The site on this Streptococcus DUF2969 domain-containing protein posed a mixed chemical problem. A lysine-rich stretch ran into a short segment with exposed backbone, and beside it lay a helix in which acidic side chains sat among hydrophobic ones. An antibody Fv had to accommodate both charges and the greasy surface between them. All structures and binding outcomes here were computed, and none was measured.

Target sequence: MSKKDKKITVEIVEGKVNLSNSEVNGFQLKIGRKVIGSIVEMDEKFAVVQNNDVLSFHKSMDLAVSNIIEKYNLNH

Starting Fv: VH: QVQLLQSGAELVRPGSSVKISCKASGYTFTDYKMHWVKQRPGQGLEWIGQIDPEDGETHYNGNFRDKATLTADKSSSTAYMHLSSLTSEDSAVYFCARLVTGLNADDYWGQGTLVTVSA VL: DIQMTQSPASLSVSVGETVTITCRASENVYLFLIWYQQKQGKSPQLLVYATSKLADGVPSRFSGSGSGTQYSLKINSLQSEDFGSYYCQHNLGYRLTFGAGTKLEIK

Folding the sequences together gives this model.
């Protein structure tokens, strides 16, 4: 297990997110310099975005954040 | 077993300084952030700051920026907090703590160090 | 810095009652919300992390909830060992903040 996983400090910052070959305004979840997930608000839903694609939609920002964190925990 | 053992109580005069130690054992010291927390008698908890013992990076509550300085000694697995220009407002118990992250449930607290600033 | 407004400041209640303590953050903390219990003369102890997850050994009469800026700790069927002080804290980002605390006195 890497030392970064033991010292997790999650930041959420506004920033550009690549989606469908465009840049849109959104949010990035970061641990240190690593972006662990991105979120774009569309039509009153919150899309979790990775590698230019939407992975899931959520009814609230909190749920989208939780989704990213849970996936991160499962893979680390 | 994880243990954070703090230095003993201090009785000091206004205008002086104090350095509190927090010796960690039972885990790899440089793998976790160390936090410091103030509690005046009969009052609530107040976060002072944190340090990453690996590289010495610090973050402070703005109210403590000119009051507290956090350092860590990797070779002795000991974190330090230096408090300067002491006043009666600095009389408190000070805790070191390895706080939970948003991703796990383990926290550990030192026993507290009483600092009394007496005119 | 994100401010945490905790209420009530104190409560005097009987064993067996249900208590709710609330905590409001000055901005969204996205479920990065923690509750501590502190007995007189002791270090704080973790009760709840990530808003609703109970720390190991914490009785199921404790529960946490909330979202956005509004969070709560509920104690059902209060026991005599539950007296003490309770604090919320957020841990989003590098700078943390505690609420002012709630003193829970058992009649």
């Amino acid at each position: 297990m890497s030392k970064k996983d033991k010292k997790i400090t999650v930041e959420i910052v506004e920033g550009k997110v690549n989606l469908s070959n465009s840049e849109v305004n959104g949010f990035q979840l970061k641990i240190g310099r690593k972006v662990i997930g991105s979120i774009v608000e569309m039509d009153e839903k919150f899309a979790v975005v990775q590698n230019n694609d939407v992975l899931s939609f959520h009814k609230s920002m909190d749920l989208a954040v939780s989704n990213i964190i849970e996936k991160y925990n499962l893979n680390h | 077993q994880v243990q954070l053992l703090q230095s003993g109580a201090e009785l000091v005069r206004p205008g002086s300084s104090v350095k509190i130690s927090c010796k960690a054992s039972g885990y790899t010291f440089t793998d976790y952030k160390m936090h410091w927390v103030k509690q005046r008698p009969g009052q609530g908890l107040e976060w002072i700051g944190q340090i990453d013992p690996e590289d010495g990076e610090t973050h402070y509550n703005g109210n403590f920026r000119d009051k507290a300085t956090l350092t860590a000694d990797k070779s002795s697995s000991t974190a330090y907090m230096h408090l300067s220009s002491l006043t009666s407002e600095d009389s408190a118990v000070y805790f070191c703590a390895r706080l939970v992250t948003g991703l796990n449930a383990d926290d550990y607290w030192g026993q507290g160090t009483l600092v009394t600033v007496s005119a | 810095d994100i401010q945490m407004t905790q209420s009530p400041a104190s409560l005097s209640v009987s064993v067996g009652e249900t208590v709710t303590i609330t905590c409001r953050a000055s901005e969204n903390v996205y479920l990065f919300l923690i509750w501590y219990q502190q007995k007189q003369g002791k270090s704080p102890q973790l009760l709840v992390y990530a808003t609703s997850k109970l720390a190991d050994g914490v009785p199921s009469r404790f529960s946490g909830s909330g979202s956005g800026t509004q969070y709560s700790l509920k104690i059902n069927s209060l026991q005599s060992e539950d007296f003490g002080s309770y604090y919320c804290q957020h841990n989003l980002g590098y700078r943390l903040t505690f609420g002012a605390g709630t003193k829970l006195e058992i009649k």

Numbering runs sequentially along each chain, with no antibody scheme applied. Binder residues are marked VH or VL, and the residues they touch belong to the target. Each candidate was built on the incumbent, the best design so far.

## Candidate 1

VL N28S shortened a CDR-L1 residue that grazed target D62, while VL G93I put a branched side chain on a CDR-L3 glycine whose backbone hydrogen-bonded to that of target V10. The pair seemed to leave predicted affinity far lower. No reliable pose emerged. Isoleucine may have crowded the backbone pairing, though the two substitutions were not separated.

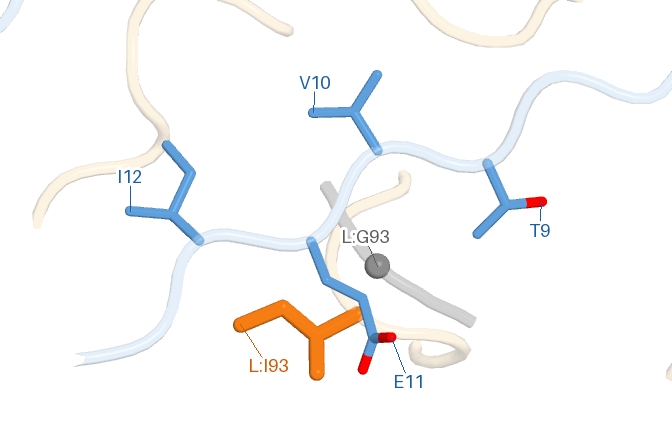
VL G93I overlaid on the incumbent's pose near target T9, V10, E11 and I12, with the old side chain gray, the new one orange and the target blue. Only one of the repeated predictions is pictured each time, with dashes for its possible hydrogen bonds; some don't hold up in repeat predictions, and the text doesn't count them.

## Candidate 2

VL G93L altered the same glycine, and VL Y94R replaced the tyrosine lying against target T9 and E11. The modelled hold on the target became much looser, and the complex could not be placed with confidence. Arginine might in principle have paired with E11, but losing the flat ring, adding bulk next door, or both apparently mattered more.

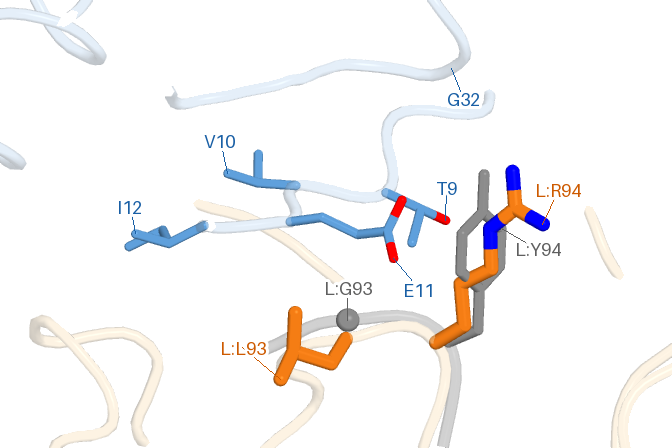
VL G93L and Y94R overlaid on the incumbent's pose near target T9, V10, E11 and I12.

## Candidate 3

VH K33D reversed the charge of a CDR-H1 lysine that rested on target K7 and hydrogen-bonded to T9. VL Y30L removed a ring touching target I12, M61 and V65. The variant was predicted to be strongly affinity-reducing, with no dependable pose. Aspartate may have been too short to reach T9, and leucine too small to span the hydrophobic patch.

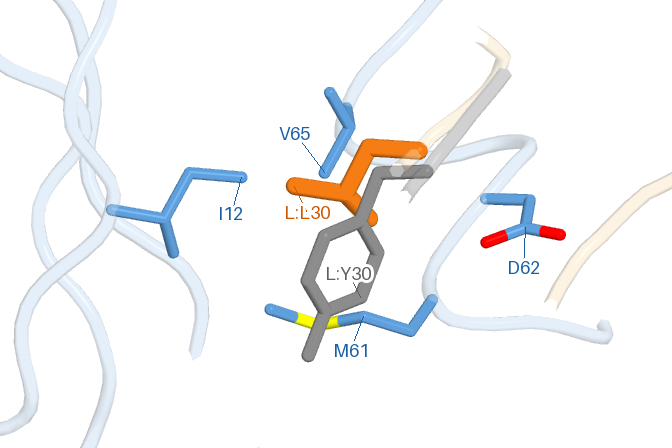
VL Y30L overlaid on the incumbent's pose near target I12, M61, D62 and V65.

## Candidate 4

VH Y32H changed the ring against target K6, and VL L31S trimmed a leucine touching target D62. The computed interface looked far worse than the incumbent's, and its geometry was uncertain. Both replacements were smaller and more polar, so lost packing was a plausible cause.

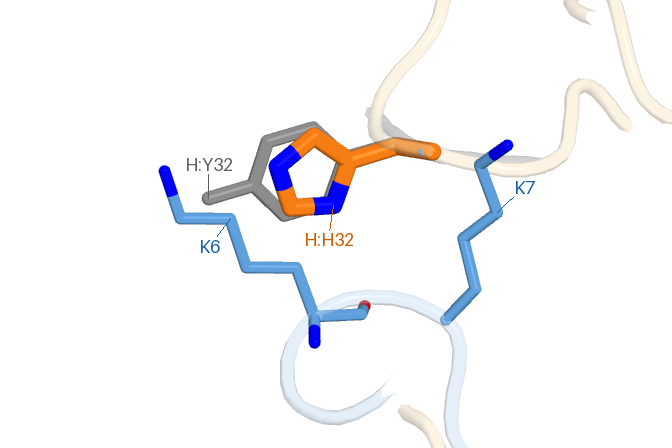
VH Y32H overlaid on the incumbent's pose near target K6 and K7.

## Candidate 5

VH L103F enlarged a CDR-H3 leucine that contacted target I8, I69, Y72 and N73. VL F32I shrank the phenylalanine against target V10 and I69. Introducing both gave much looser predicted binding and no trustworthy pose. Since both stayed hydrophobic, the trouble probably lay in their shape around I69.

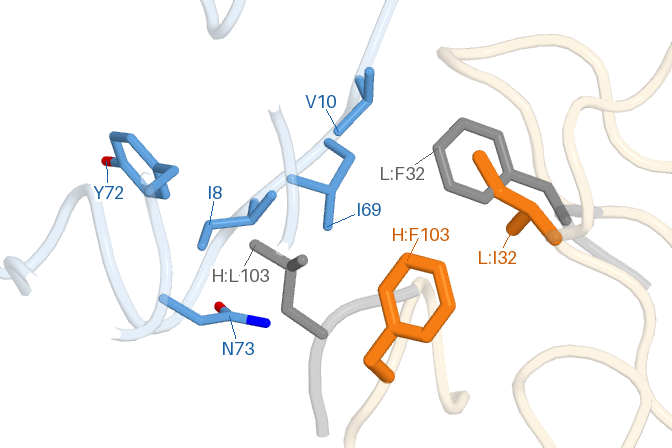
VH L103F and VL F32I overlaid on the incumbent's pose near target I8, V10, I69, Y72 and N73.

## Candidate 6

VH K33E put a longer acid at the position touching target K7 and T9, and VH V100T changed a CDR-H3 valine with no persistent target contact. Predicted affinity appeared lower.

Glutamate kept both contacts, and threonine made none. VL L92 gained packing on target V10, but VH L103 lost I8 and Y72. An acid facing K7 looked attractive, yet it joined VH D31, D52 and E54, and may have overloaded an already acidic surface.

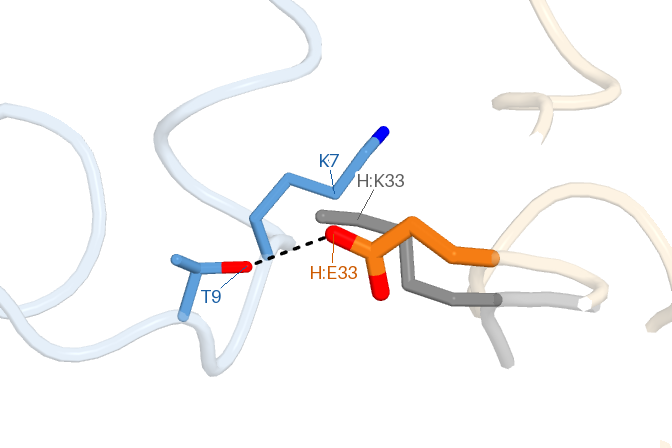
VH K33E beside target K7 and T9.

## Candidate 7

VL N28Y put a ring at the edge of target D62, and VL L92R replaced a leucine resting on target I12. The effect was a much looser computed hold, without a credible pose. Setting a charge against isoleucine seemed the likelier problem, although the tyrosine could have contributed.

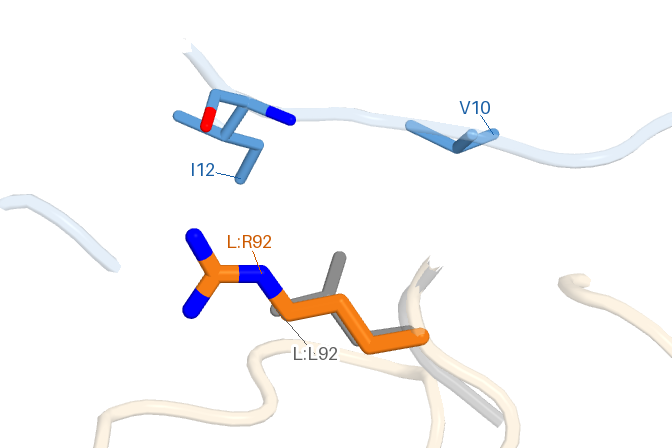
VL L92R overlaid on the incumbent's pose near target V10 and I12.

## Candidate 8

VH D31H replaced an aspartate that packed and formed a salt bridge with target K6. VL L31I reshaped the leucine beside target D62. This variant was modelled as affinity-reducing, and its contacts could not be assigned reliably. Mostly neutral histidine would be a poor partner for lysine, which may explain the decline.

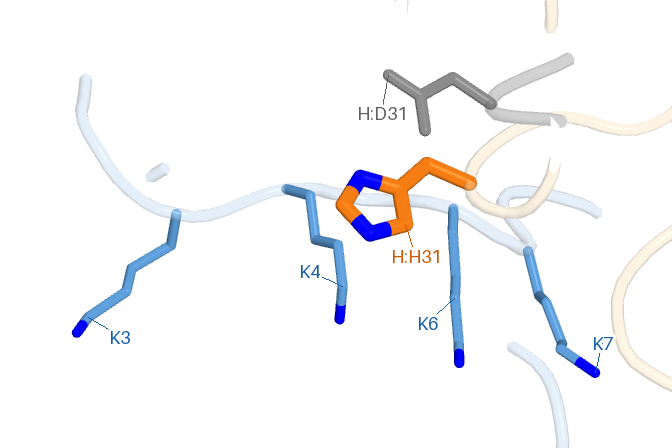
VH D31H near target K3, K4, K6 and K7.

## Candidate 9

VH E54N neutralized a CDR-H2 glutamate that only brushed target K7, and VL Y94R again replaced the ring on target T9 and E11. The predicted interface was far poorer than the incumbent's, with no settled pose. Arginine had now accompanied two large losses with different partners, casting suspicion on it without clearing VH E54N.

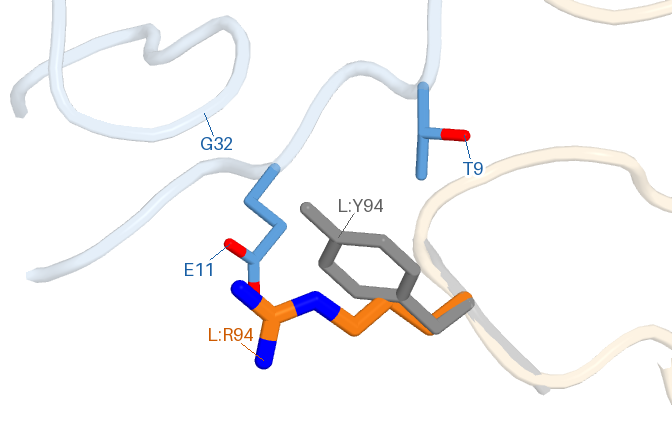
VL Y94R overlaid on the incumbent's pose near target T9, E11 and G32.

## Candidate 10

VL N28R lengthened the residue skimming target D62, and VL L31Y gave a ring to the leucine that packed against that same aspartate. With both introduced, predicted binding was tighter, and this became the incumbent.

VL Y31 made a backbone hydrogen bond to target D62 and lay along V65, S66 and I69. VL S67 and Y71 also engaged D62, and VL L92 reached target E11. The arginine had no lasting contact, so broader coverage of the helix by tyrosine was the likelier explanation, though neither substitution was tested alone.

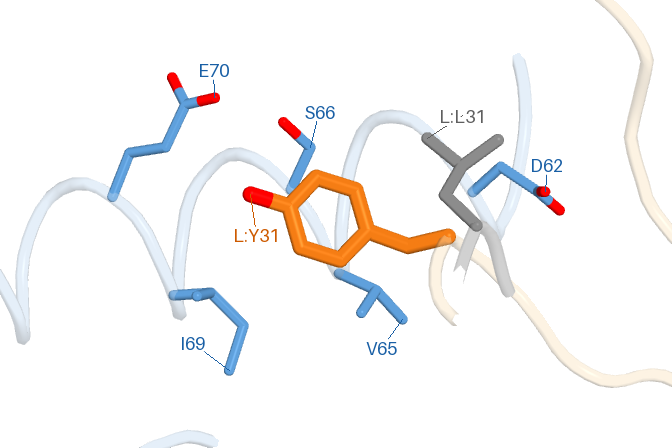
VL L31Y beside target D62, V65, S66, I69 and E70.

## Candidate 11

VH D31S removed an acid that now bridged target K3 and K6. VL Y30R replaced the ring covering target I12, M61, D62 and V65. These seemed to leave modelled affinity far lower, and no convincing pose remained. Serine could not form salt bridges, and arginine probably suited the largely hydrophobic patch poorly despite the nearby D62.

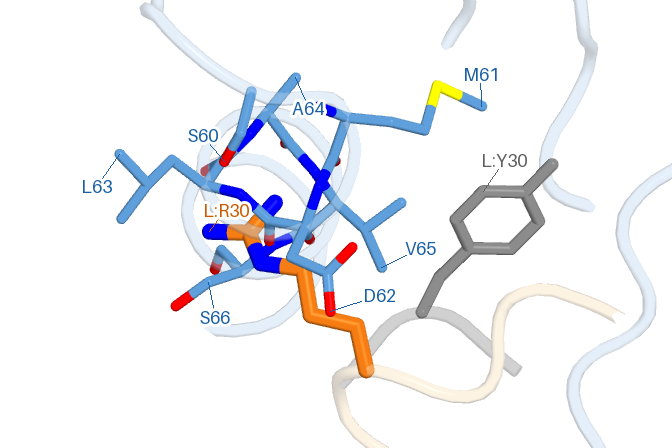
VL Y30R overlaid on the incumbent's pose near target M61, D62, V65 and S66.

## Candidate 12

VH T101E added charge to a CDR-H3 residue in light contact with target D5, K6 and I8. VL G93T altered the glycine paired with target V10. The predicted hold loosened greatly, leaving the pose unresolved. Like isoleucine and leucine, threonine may have needed room that this backbone contact lacked, and the glutamate could also have been repelled by D5.

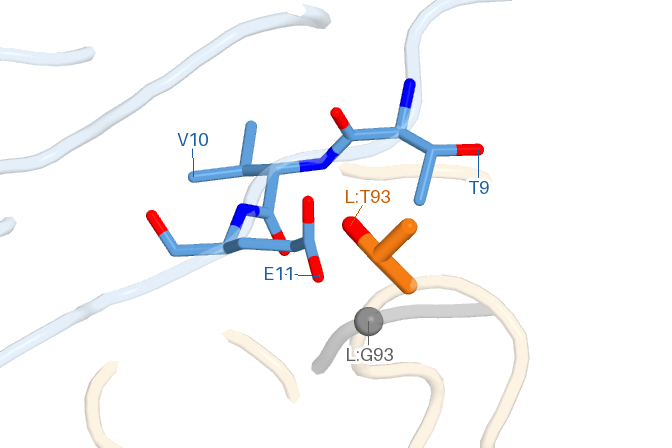
VL G93T overlaid on the incumbent's pose near target T9, V10 and E11.

## Candidate 13

VH K33Q neutralized the lysine touching target K7 and T9, while VH N104D changed a CDR-H3 residue with no regular contact. The variant was roughly affinity-neutral in the prediction, so the incumbent stayed.

Glutamine kept the T9 hydrogen bond but lost K7, and the aspartate just grazed target I8. VH Y32 and T101 gained packing on I8, and VH L103 traded target D5 for I31. Meanwhile VH Y32 lost K6, and VH E54 lost a salt bridge to K7. Gains and losses may have cancelled, and a positive charge at VH 33 looked dispensable.

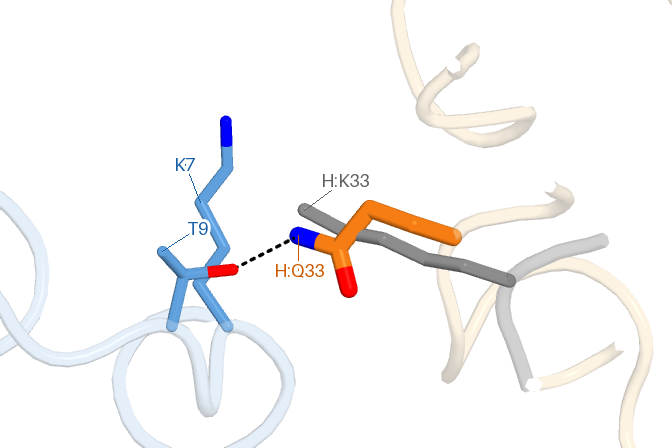
VH K33Q beside target K7 and T9.

## Candidate 14

VL F32E put an acid in place of the ring on target V10, V65 and I69. VL L92H replaced the leucine touching target E11 and I12. The modelled interface fell far below the incumbent's and had no reliable geometry. Burying a carboxylate among hydrophobic side chains would be costly, and histidine may have added to that penalty.

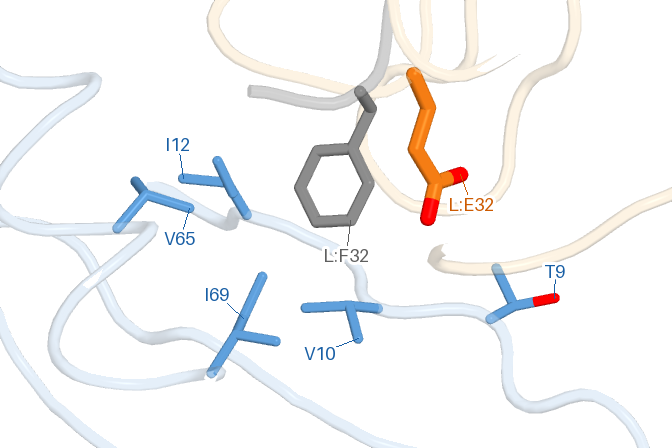
VL F32E near target V10, I12, V65 and I69.

## Candidate 15

VH V100T returned, now with VL V29I in CDR-L1. Neither original valine touched the target consistently. Introducing them gave tighter predicted binding, and both were carried forward in a new incumbent.

The replacements made no steady contacts either. Elsewhere, VL R28 formed a salt bridge with target D62, VL Y31 exchanged its backbone hydrogen bond to D62 for packing, and VH T101 settled on target I8. VH L103 lost target D5 and Y72. Small loop adjustments may have been responsible, but the contacts did not clearly explain the gain.

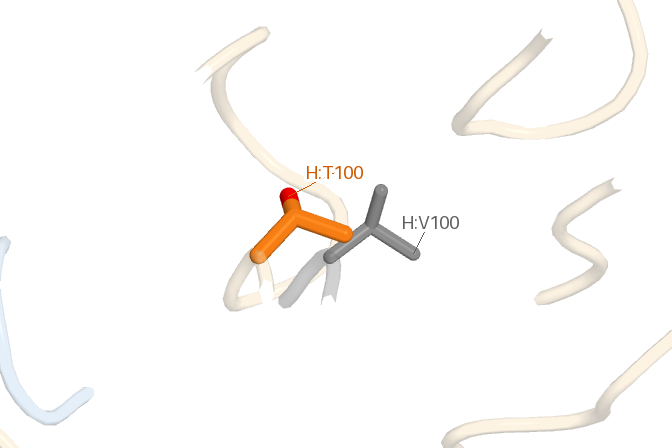
VH V100T, with no target residue close enough to be drawn.

## Candidate 16

VL Y31R replaced the ring then resting on target D62 and S66, and VL F32E replaced the one on target V10 and I69. Predicted affinity appeared far lower, with no dependable pose. The charges offered D62 a possible partner, but presumably could not make up for stripping two aromatic rings from the interface.

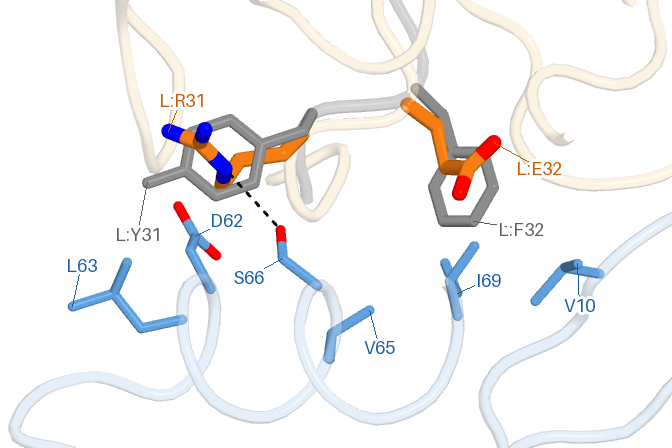
VL Y31R and F32E near target V10, D62, V65, S66 and I69.

## Candidate 17

VH D31S removed the salt bridge to target K6, and VL Y94F took the hydroxyl off the ring against target T9 and E11. The computed hold was much looser and the pose uncertain. Losing the acid fitted the earlier declines at VH 31, so this result could not show that the hydroxyl was needed.

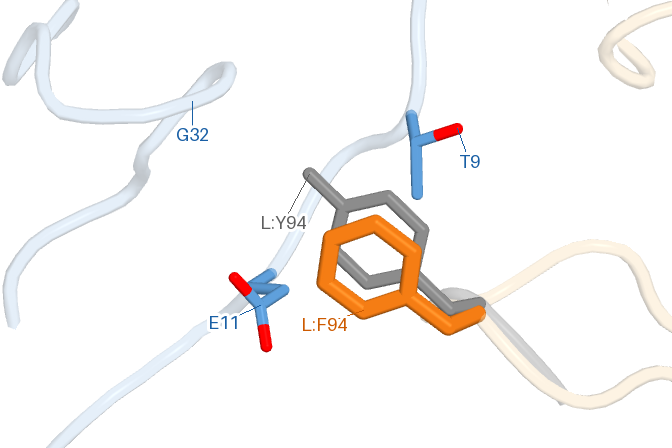
VL Y94F overlaid on the incumbent's pose near target T9, E11 and G32.

## Candidate 18

VH K33W put a bulky indole at the position touching target K7 and T9, and VL Y94H set a smaller ring against target T9 and E11. The variant was predicted to be strongly affinity-reducing, and no confident placement was found. Both residues flanked T9, so the pair may have spoiled the fit from both sides.

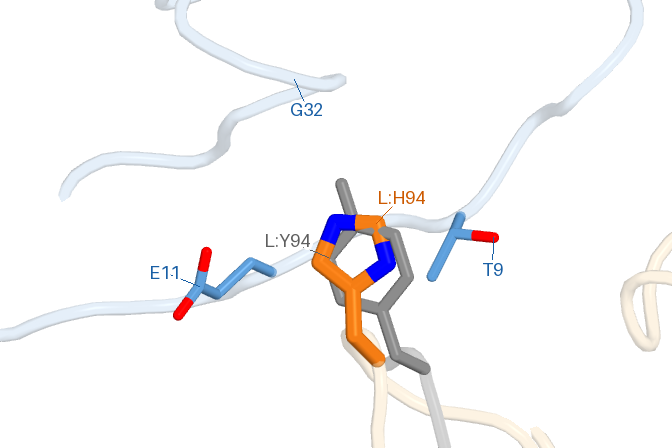
VL Y94H near target T9, E11 and G32.

## What the predictions favored

The best design was candidate 15, carrying VH V100T with VL N28R, V29I and L31Y. Its predicted binding was far better than the starting Fv's, although the modelled interface was only moderately confident.

Final Fv: VH: QVQLLQSGAELVRPGSSVKISCKASGYTFTDYKMHWVKQRPGQGLEWIGQIDPEDGETHYNGNFRDKATLTADKSSSTAYMHLSSLTSEDSAVYFCARLTTGLNADDYWGQGTLVTVSA VL: DIQMTQSPASLSVSVGETVTITCRASERIYYFLIWYQQKQGKSPQLLVYATSKLADGVPSRFSGSGSGTQYSLKINSLQSEDFGSYYCQHNLGYRLTFGAGTKLEIK

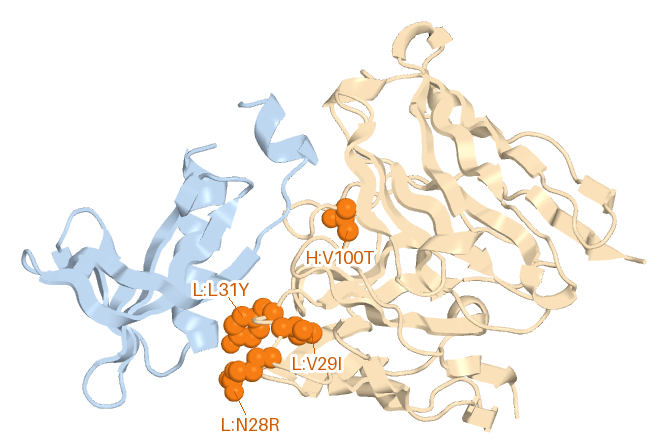
The whole final complex, with the target pale blue, the binder pale orange and the side chains that differ from the start as orange spheres.

Because substitutions came in pairs, the preferences at single positions remained inferences. At the target's basic stretch, the predictions favored acids: VH D31 for K6, and VH D52 and E54 for K7. Beside them, VH Y32 packed on K6, and VH T101 and L103 covered I8. VH 33 suited a long polar side chain that could reach T9, with lysine retained and glutamine apparently tolerated.

Along target T9 to I12, they favored VL G93 for backbone pairing with V10, flanked by hydrophobic VL L92 and aromatic VL Y94. The helix and adjoining hydrophobic patch wanted the three rings of VL Y30, Y31 and F32. Positive charge fitted at the rim, where VL R28 met target D62 and VL K53 met target E70.

The things to avoid were a side chain at VL 93, loss of the acid at VH 31, an acid or bulky ring at VH 33, and smaller or charged replacements for the VL rings and VL L92, even where a nearby target charge made a salt bridge look tempting.